# Shaping a nanobody against a Tumebacillus JAB domain protein

The target is a JAB domain-containing protein from Tumebacillus, and the sequence used here may be just one domain of it.

Target sequence: MLNVSDLIVEQTIADLERLLPLEGVGLWSGTAQDVQHWLPLCNVATDPHIGYLVDPQEWLDALAMTKAQGLVPLALVHSHPTAEAAPSIRDRLEWMYPELWCVIVSFQNDRPHWEAYLMQRQTNRTAPC

The binder is a nanobody (VHH) of 113 residues, with this starting sequence: QVQLVESGGGLVQPGRSLRLSCAASGYTISRSTMAWYRQAPGKQRELVASIFRRGTTLYADSVKGRFTISRDNGKNTVYLQMNSLKPEDTAVYYCNVPLGDYWGQGTQVTVSS

A model of the two together, with the target as the first chain:
Amino acid sequence: MLNVSDLIVEQTIADLERLLPLEGVGLWSGTAQDVQHWLPLCNVATDPHIGYLVDPQEWLDALAMTKAQGLVPLALVHSHPTAEAAPSIRDRLEWMYPELWCVIVSFQNDRPHWEAYLMQRQTNRTAPC
Amino acid sequence: QVQLVESGGGLVQPGRSLRLSCAASGYTISRSTMAWYRQAPGKQRELVASIFRRGTTLYADSVKGRFTISRDNGKNTVYLQMNSLKPEDTAVYYCNVPLGDYWGQGTQVTVSS
């Protein structure tokens, strides 16, 4: 289970909230299961109202920045501006990060809510699971 | 072959401004993520600001609204504009290219009465 302080959660929610009505995305990193850093990333999806995409080169840069801080990646965080804090069909089909937690922050209700999931990688270029 | 040279540090009073520069040679910064880190004595190195390949910027919460990262592709130089400086901003500031792990030598910033 991820351990994350209220401060990091507040920073994460604040950054994601400023992007509404667009989906935001970013990285939680730390040591073991202790989240110590929030790194917002650019969402380059074709339609950022309903999806997210991290540019592969900026993902590599984010990993290098994480390593430079002496931390490891723990979770990829994204937001749902109007949907619940649960993976959509698209989130599940496009998940490419099997070693990371999938954290979803929902702004569906007055108080933002987040949940963490461990998801299996799915690929459309091979037989369906 | 890659060199990053920081300049613009110094001793300033609280509330004043400084602009740090990082000139790159042997590396083209226009399509590259660049970052500024700082390290105070006895403390862990802290990410201060970055500018991603696509131009999106990010800042540590402690400097948001006061610091601005930018780049000039014509001069192959990245900048950190530091306004409303506080004593807690005192540190050695490092320019960094994350991919490839390139670092400058650092420039000292001291904010003190």
């Amino acid at each position: 289970m991820l351990n994350v302080s209220d401060l990091i959660v507040e920073q994460t929610i604040a950054d994601l909230e400023r992007l509404l009505p667009l989906e935001g995305v970013g990285l939680w990193s730390g040591t073991a299961q202790d989240v110590q850093h929030w790194l917002p990333l650019c969402n380059v999806a074709t339609d950022p109202h309903i999806g997210y995409l991290v540019d592969p080169q900026e993902w590599l840069d984010a990993l290098a920045m994480t390593k430079a801080q002496g931390l490891v990646p723990l979770a990829l965080v994204h937001s749902h501006p109007t949907a619940e804090a649960a993976p959509s069909i698209r989130d599940r089909l496009e998940w490419m990060y099997p070693e990371l937690w999938c954290v979803i922050v929902s702004f569906q209700n007055d108080r933002p809510h987040w949940e963490a999931y461990l998801m299996q990688r799915q690929t459309n270029r091979t037989a369906p699971c | 072959q890659v060199q990053l040279v920081e300049s613009g540090g110094g001793l300033v009073q609280p509330g004043r401004s400084l602009r740090l520069s990082c000139a790159a040679s042997g590396y083209t910064i226009s399509r590259s993520t660049m970052a500024w880190y700082r390290q105070a004595p006895g403390k862990q190195r802290e990410l201060v600001a970055s500018i991603f390949r696509r131009g999106t910027t990010l800042y540590a919460d402690s400097v948001k609204g006061r610091f601005t990262i930018s780049r000039d592709n014509g001069k192959n130089t990245v900048y950190l504009q530091m306004n409303s400086l506080k004593p807690e901003d005192t540190a050695v500031y490092y320019c960094n290219v994350p991919l490839g792990d390139y670092w400058g030598q650092g420039t000292q910033v001291t904010v003190s009465s």

Numbering runs sequentially along each chain and follows no antibody scheme. The site on the target includes a helical stretch bearing Gln57, Glu58, Asp61, Ala64, Met65, Ala68 and Gln69. It also takes in a strand from His37 to Pro40, the loop residues Leu41, Cys42 and Val44, and the helical residues Gln11 and Asp15. All structures and binding outcomes described here come from computation, and none has been measured.

In the starting design, the nanobody's CDR2 loop covers both greasy and acidic parts of this site. Thr33 in CDR1 and Pro98 in CDR3 meet the helical stretch, as do the framework residues Tyr37, Arg45, Leu47 and Trp103. Each trial is made on the best design so far and compared with it.

## CDR2 beside the target's strand and loop

Trial 1 changes phenylalanine 52 to isoleucine, and predicted binding is sharply reduced. The binder's Phe52 rests against the target's Leu41, Glu58 and Met65, linking loop and helix. With isoleucine, the calculation cannot place the nanobody reliably. Both side chains are hydrophobic, so the likely lesson concerns shape: a short, branched group cannot cover the same surface as a broad, flat ring.

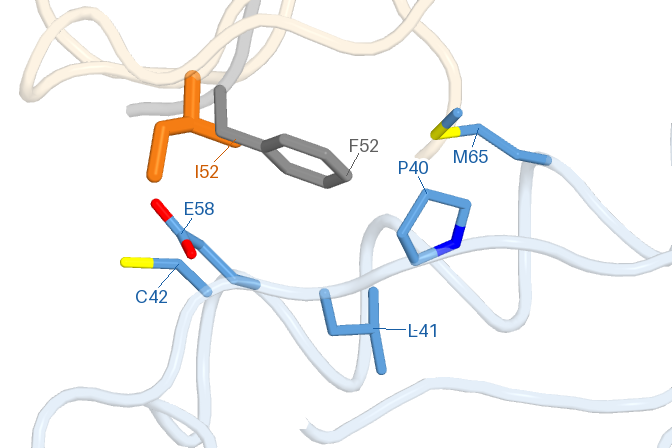
Phenylalanine 52 to isoleucine, overlaid on the earlier pose near the target's Leu41, Glu58 and Met65, with the old side chain gray, the new one orange and target residues blue. Here and below, any dashes link polar atoms that lie close in one sampled model; the discussion ignores those that don't recur across predictions.

In trial 2, threonine 56 to valine is strongly disfavored by the calculation. The binder's Thr56 only grazes the target's Cys42, and the variant has no dependable docked structure. Valine is nearly the same size, with a methyl in place of the hydroxyl. That hydroxyl may help organize CDR2, but the contacts do not explain so large an effect.

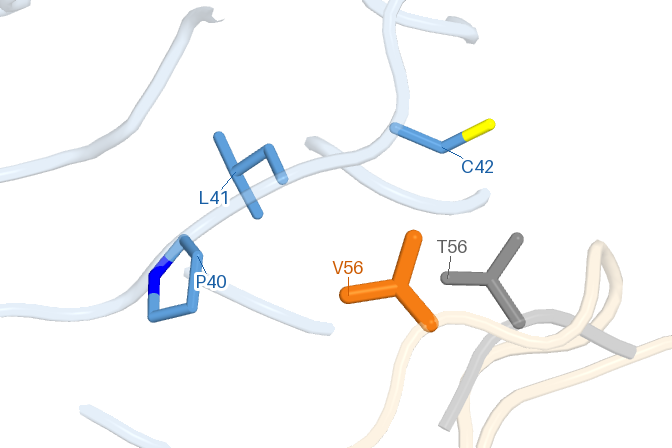
Threonine 56 to valine, near the target's Pro40, Leu41 and Cys42.

## CDR2 and CDR3 along the helix

Trial 3 combines arginine 53 to lysine with proline 98 to methionine, giving what is expected to be a much weaker binder. The binder's Arg53 lies along the target's Gln57 and forms a salt bridge with its Asp61, while Pro98 sits against the target's Met65. The variant's position is uncertain. Lysine keeps the charge but has less reach, and methionine replaces a rigid ring with a flexible chain. Either could be responsible.

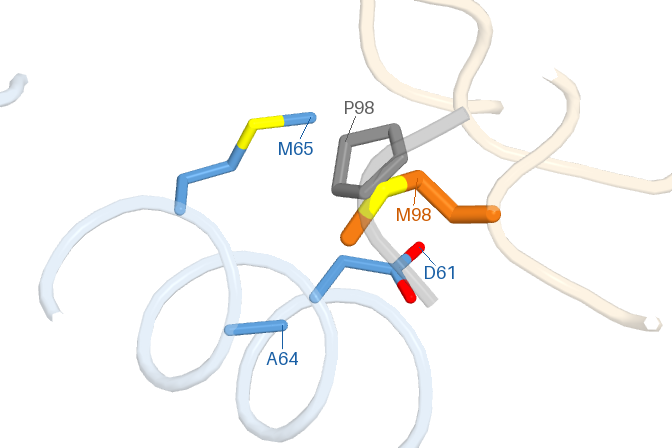
Proline 98 to methionine, near the target's Asp61, Ala64 and Met65.

Trial 4 swaps arginine 53 to histidine and arginine 54 to threonine, and the design is predicted to bind far worse. The original arginines form salt bridges with the target's Asp61 and Asp55, respectively, and Arg54 also contacts its Val44 and Glu58. In the variant, His53 stays against the target's Gln57 and hydrogen-bonds to Asp55, while Thr54 touches Cys42 and hydrogen-bonds to Glu58.

Those salt bridges are gone, however, and the binder's Tyr37 and Arg45 lose their hydrogen bonds to the target's backbone. Short, largely neutral side chains seem a poor substitute on this acidic surface, though the trial cannot separate the two swaps.

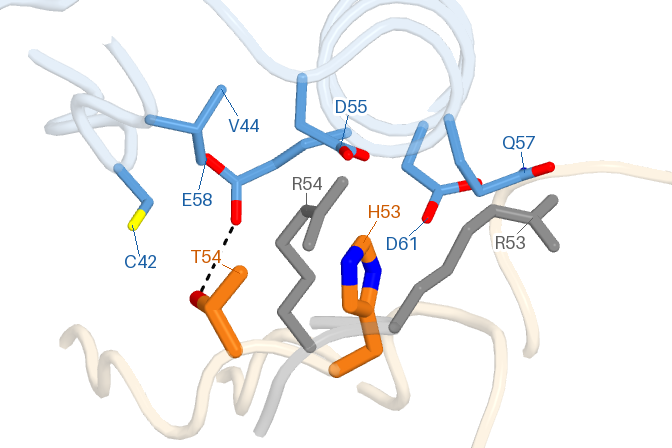
Arginine 53 to histidine and arginine 54 to threonine, with the target's Cys42, Val44, Asp55, Gln57, Glu58 and Asp61.

In trial 5, proline 98 to tyrosine together with leucine 99 to arginine is predicted to be highly deleterious. The binder's Pro98 meets the target's Met65, whereas Leu99 only brushes Gln57, Leu60, Asp61 and Ala64. No convincing arrangement emerges for the variant. Both replacements are larger and may crowd CDR3 against the helix, but their separate effects are unknown.

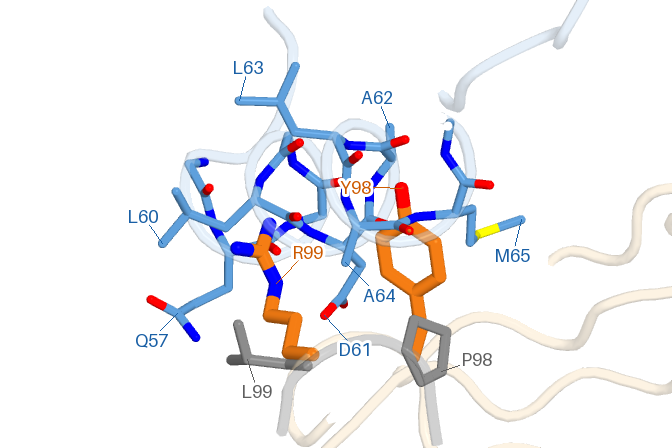
Proline 98 to tyrosine and leucine 99 to arginine, overlaid on the earlier pose beside target residues Pro56 through Thr66.

Trial 6 pairs phenylalanine 52 to tyrosine with proline 98 to phenylalanine, and predicted binding is greatly reduced. Both original residues touch the target's Met65, and the calculation no longer settles on a complex. Tyrosine brings a hydroxyl to a largely greasy contact, while phenylalanine adds bulk to CDR3. Since they arrive together, this does not show that tyrosine alone is unsuitable at position 52.

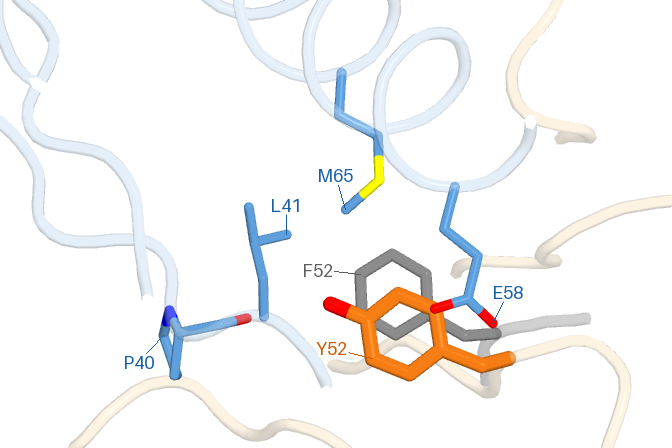
Phenylalanine 52 to tyrosine, overlaid on the earlier pose near the target's Pro40, Leu41, Glu58 and Met65.

Trial 7 makes the single swap arginine 53 to asparagine, which the calculation heavily disfavors. The binder's Asn53 only skims the target's Asp55 and Gln57, and the salt bridge to Asp61 disappears. Although the binder's Pro98 gains contact with the target's Ala64, its Tyr37, Arg45 and Arg54 lose hydrogen bonds. Arginine's length and charge probably help seat the whole nanobody.

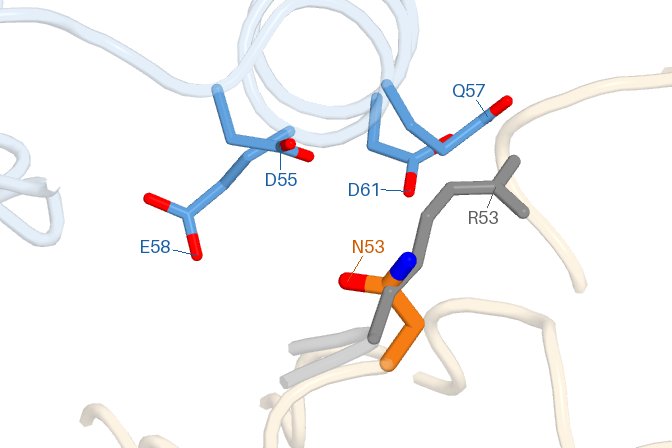
Arginine 53 to asparagine, with the target's Asp55, Gln57, Glu58 and Asp61.

With phenylalanine 52 to aspartate and arginine 53 to asparagine, trial 8 is expected to be a far weaker binder. The swaps remove the ring on the target's Leu41 and Met65 and the positive charge at its Asp61, and no trustworthy complex results. Aspartate near the target's Glu58 could be repelled, but Asn53 is already costly in the prediction, so any added penalty is unclear.

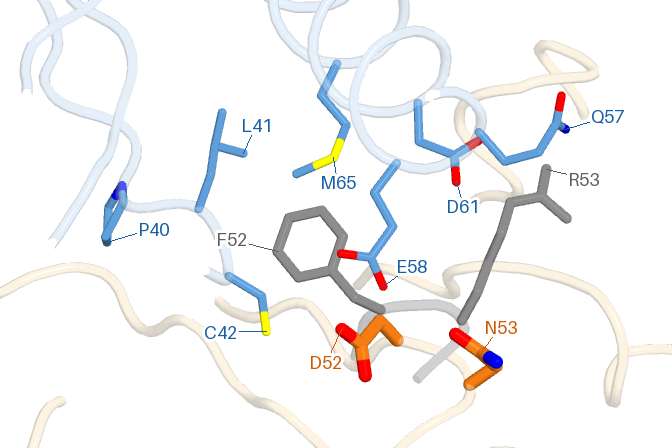
Phenylalanine 52 to aspartate and arginine 53 to asparagine, overlaid on the earlier pose near the target's Leu41, Glu58, Asp61 and Met65.

## Around the target's Met65 and Asp61

Trial 9 changes serine 50 to proline, and predicted binding is improved. The binder's Ser50 hardly reaches the target's Met65, whereas Pro50 packs against it. A nonpolar ring suits methionine, and proline may also stiffen the start of CDR2. Some contacts are given up, including the binder's Phe52 with the target's Leu41, Leu58 with Leu39, and the backbone hydrogen bond between Arg54 and Glu58. Pro50 is carried forward.

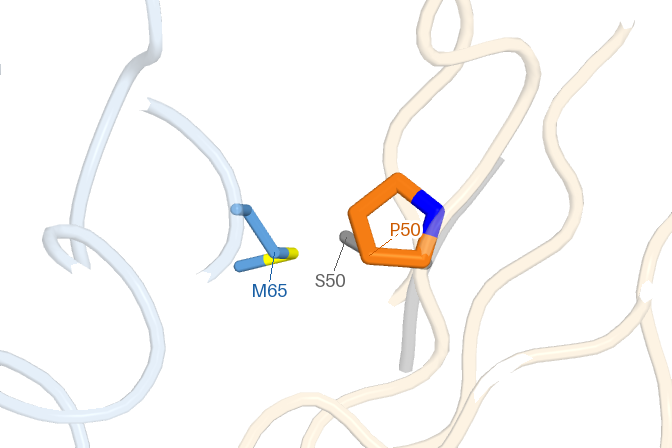
Serine 50 to proline, beside the target's Met65.

In trial 10, threonine 33 to serine together with leucine 99 to glutamine is predicted to be beneficial. Like threonine, the binder's Ser33 touches and hydrogen-bonds to the target's Asp61. Gln99, like leucine, only grazes the target's Gln57 and Asp61.

The contact changes lie in CDR2, where Phe52 regains the target's Leu41, and Arg54 packs against Val44 and recovers its backbone hydrogen bond with Glu58. The swaps may let the nanobody settle more closely, but neither can be credited alone. Both join Pro50 in the best design so far.

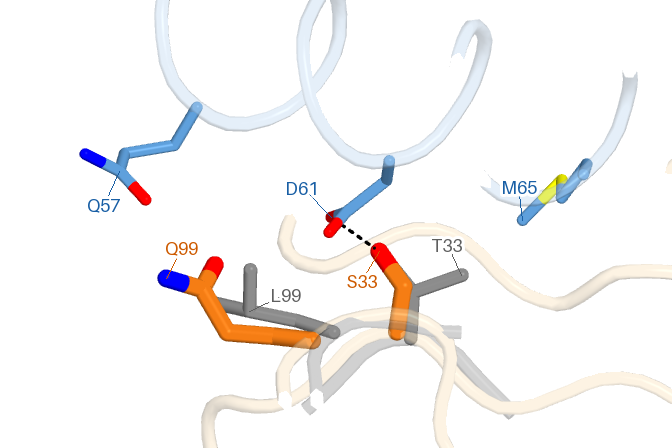
Threonine 33 to serine and leucine 99 to glutamine, with the target's Gln57, Asp61 and Met65.

## The tip and flank of CDR2

Trial 11 introduces arginine 54 to aspartate and leucine 58 to methionine, and the design is predicted to bind much worse. Beforehand, the binder's Arg54 contacts the target's Val44 and Glu58, and Leu58 rests on its Pro40. Afterward, the docking is unreliable. A negative charge near the target's Asp55 and Glu58 is a plausible cause, although methionine may contribute.

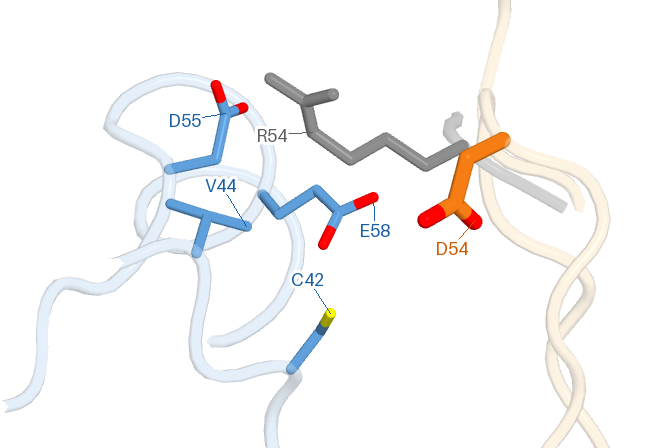
Arginine 54 to aspartate, overlaid on the earlier pose near the target's Cys42, Val44, Asp55 and Glu58.

Leucine 58 to histidine, in trial 12, is favored by the calculation. The binder's His58 keeps the contact with the target's Pro40 and extends it to Leu39, while Arg53 gains a backbone hydrogen bond with the target's Glu58. A flat, partly polar ring may fit this strand better than leucine's branched tip. His58 is kept.

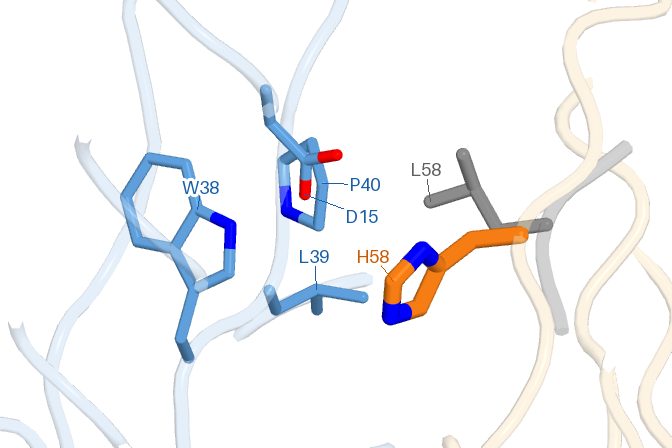
Leucine 58 to histidine, with the target's Asp15, Trp38, Leu39 and Pro40.

## CDR3 against the helix

Trial 13 changes proline 98 to lysine, and predicted binding is severely reduced. In the best design so far, Pro98 lies against the target's Asp61 and Met65. With lysine, no well-defined complex is found. A nearby acid evidently does not guarantee that a positive charge fits, perhaps because this position needs proline's compactness or its restraint on the backbone.

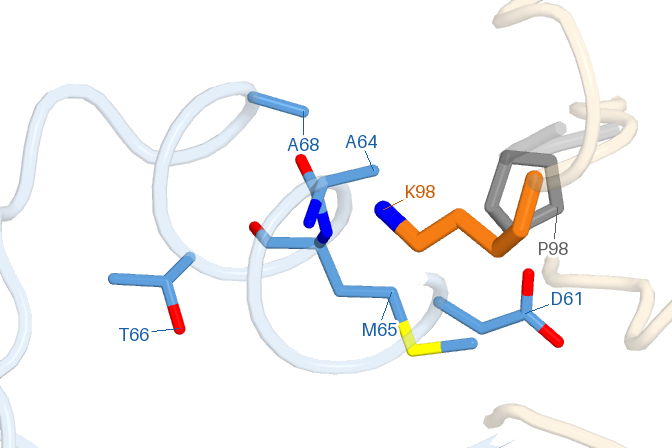
Proline 98 to lysine, overlaid on the earlier pose near the target's Asp61, Ala64, Met65 and Ala68.

In trial 14, proline 98 to leucine gives what is expected to be a much weaker binder. Leu98 keeps the target's Met65 but trades Asp61 for Ala64. The binder's Phe52 gains the target's Asp61 and loses Leu39, while Arg53 loses its hold on Glu58 as Arg54 forms a salt bridge there. Even a hydrophobic replacement appears to shift the interface, which suggests that proline's shape matters more than its greasiness.

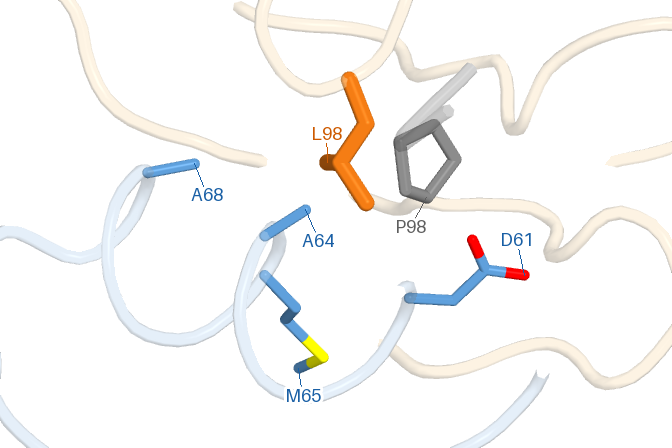
Proline 98 to leucine, with the target's Asp61, Ala64, Met65 and Ala68.

## CDR1 and CDR2 at the acidic patch

Trial 15 swaps arginine 54 to lysine, and predicted binding is essentially unchanged. The binder's Lys54 preserves the packing against the target's Val44 and the backbone hydrogen bond with Glu58, while its side-chain contact moves from Glu58 to Asp55. Either long, positive residue seems adequate here. The best design so far retains arginine.

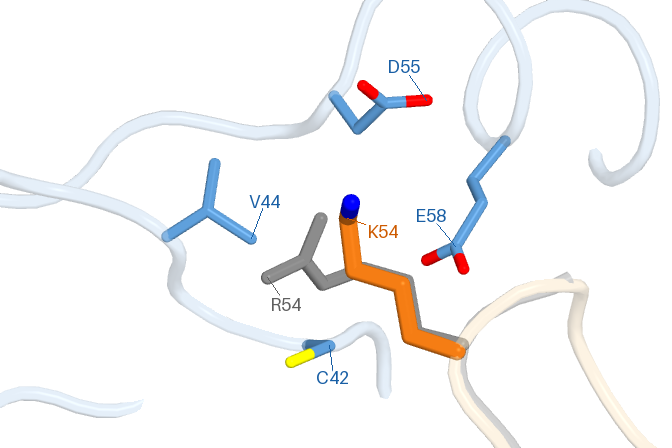
Arginine 54 to lysine, with the target's Cys42, Val44, Asp55 and Glu58.

Trial 16 combines serine 33 to glutamine with phenylalanine 52 to serine and is strongly disfavored by the calculation. The binder's Ser33 hydrogen-bonds to the target's Asp61, and Phe52 now spans Leu39, Leu41, Glu58 and Met65. The variant cannot be positioned with confidence. Losing the ring probably leaves a gap, as inferred for isoleucine, but the longer glutamine could also interfere.

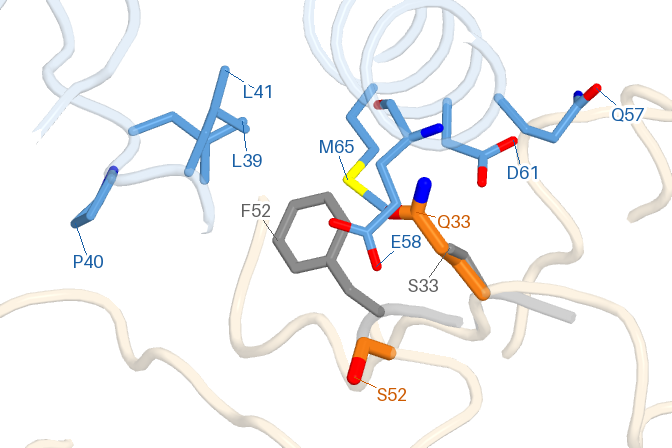
Serine 33 to glutamine and phenylalanine 52 to serine, overlaid on the earlier pose near the target's Leu39, Leu41, Glu58, Asp61 and Met65.

In trial 17, serine 33 to lysine with arginine 53 to leucine is predicted to be very deleterious. Both original residues engage the target's Asp61, through a hydrogen bond and a salt bridge, respectively, and the variant's placement is unresolved. Moving the positive charge from CDR2 to CDR1 apparently does not reproduce that arrangement, though neither swap is tested alone.

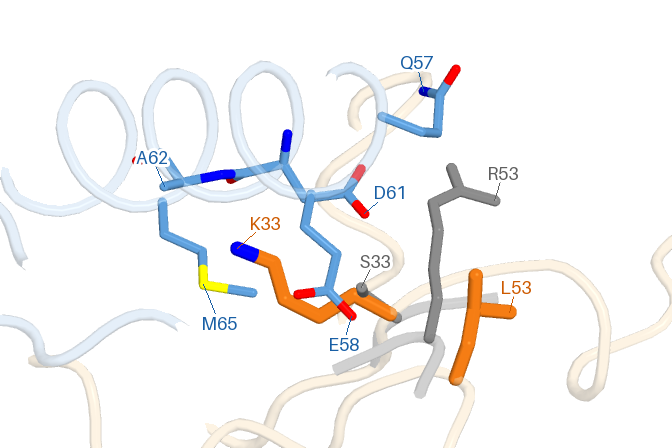
Serine 33 to lysine and arginine 53 to leucine, overlaid on the earlier pose near the target's Gln57, Glu58, Asp61 and Met65.

Phenylalanine 52 to tryptophan, in trial 18, is predicted to be roughly neutral. The larger ring keeps phenylalanine's partners and adds the target's Cys42, Asp61 and Ala62, and the binder's Thr56 also packs against Cys42. Meanwhile, Arg53 loses its salt bridge with the target's Asp61 and its backbone hydrogen bond with Glu58. The extra packing may simply offset those losses. Phenylalanine stays.

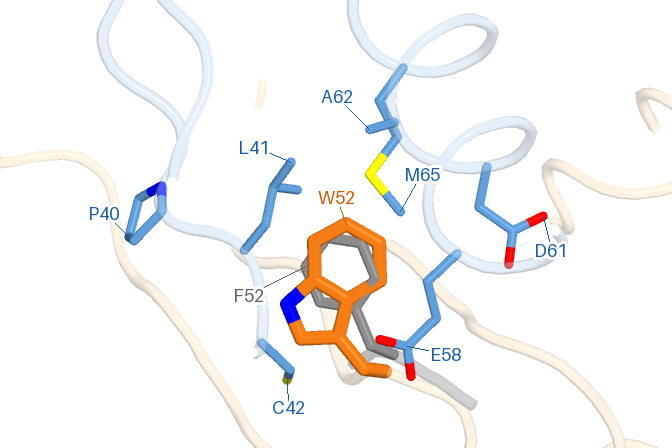
Phenylalanine 52 to tryptophan, with the target's Leu41, Cys42, Glu58, Asp61, Ala62 and Met65.

## The resulting interface

The best design overall comes from trial 12 and carries threonine 33 to serine, serine 50 to proline, leucine 58 to histidine and leucine 99 to glutamine. It is predicted to bind far better than the starting design, and its interface is modelled with confidence.

Final sequence: QVQLVESGGGLVQPGRSLRLSCAASGYTISRSSMAWYRQAPGKQRELVAPIFRRGTTHYADSVKGRFTISRDNGKNTVYLQMNSLKPEDTAVYYCNVPQGDYWGQGTQVTVSS

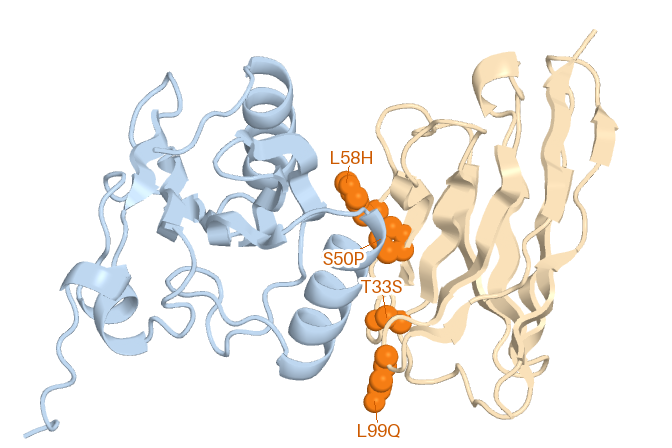
The whole final complex, with the target pale blue, the binder pale orange and the side chains that differ from the start shown as orange spheres.

## What this target wants from a binder

Around the target's Met65 and neighboring strand, the predictions favor rings: a large aromatic at binder position 52, either phenylalanine or tryptophan, prolines at 50 and 98, and histidine at 58. Facing the acidic Glu58 and Asp61, they favor arginine at 53, arginine or lysine at 54, and a small hydroxyl-bearing residue at 33. Ser33 and Gln99 are supported only as a pair.

The binder's framework supplies the rest, although no trial tests it. Tyr37, Arg45 and Trp103 meet the target's Ala68, Leu47 lies against Met65 and Gln69, and the binder's own Asp61 hydrogen-bonds to the target's Gln11.

The predictions argue against losing the aromatic ring at 52, putting a short neutral residue at 53, replacing Pro98 or changing Thr56 to valine. Acidic residues at 52 or 54 and long side chains at 33 also look unpromising, although that evidence comes only from paired swaps.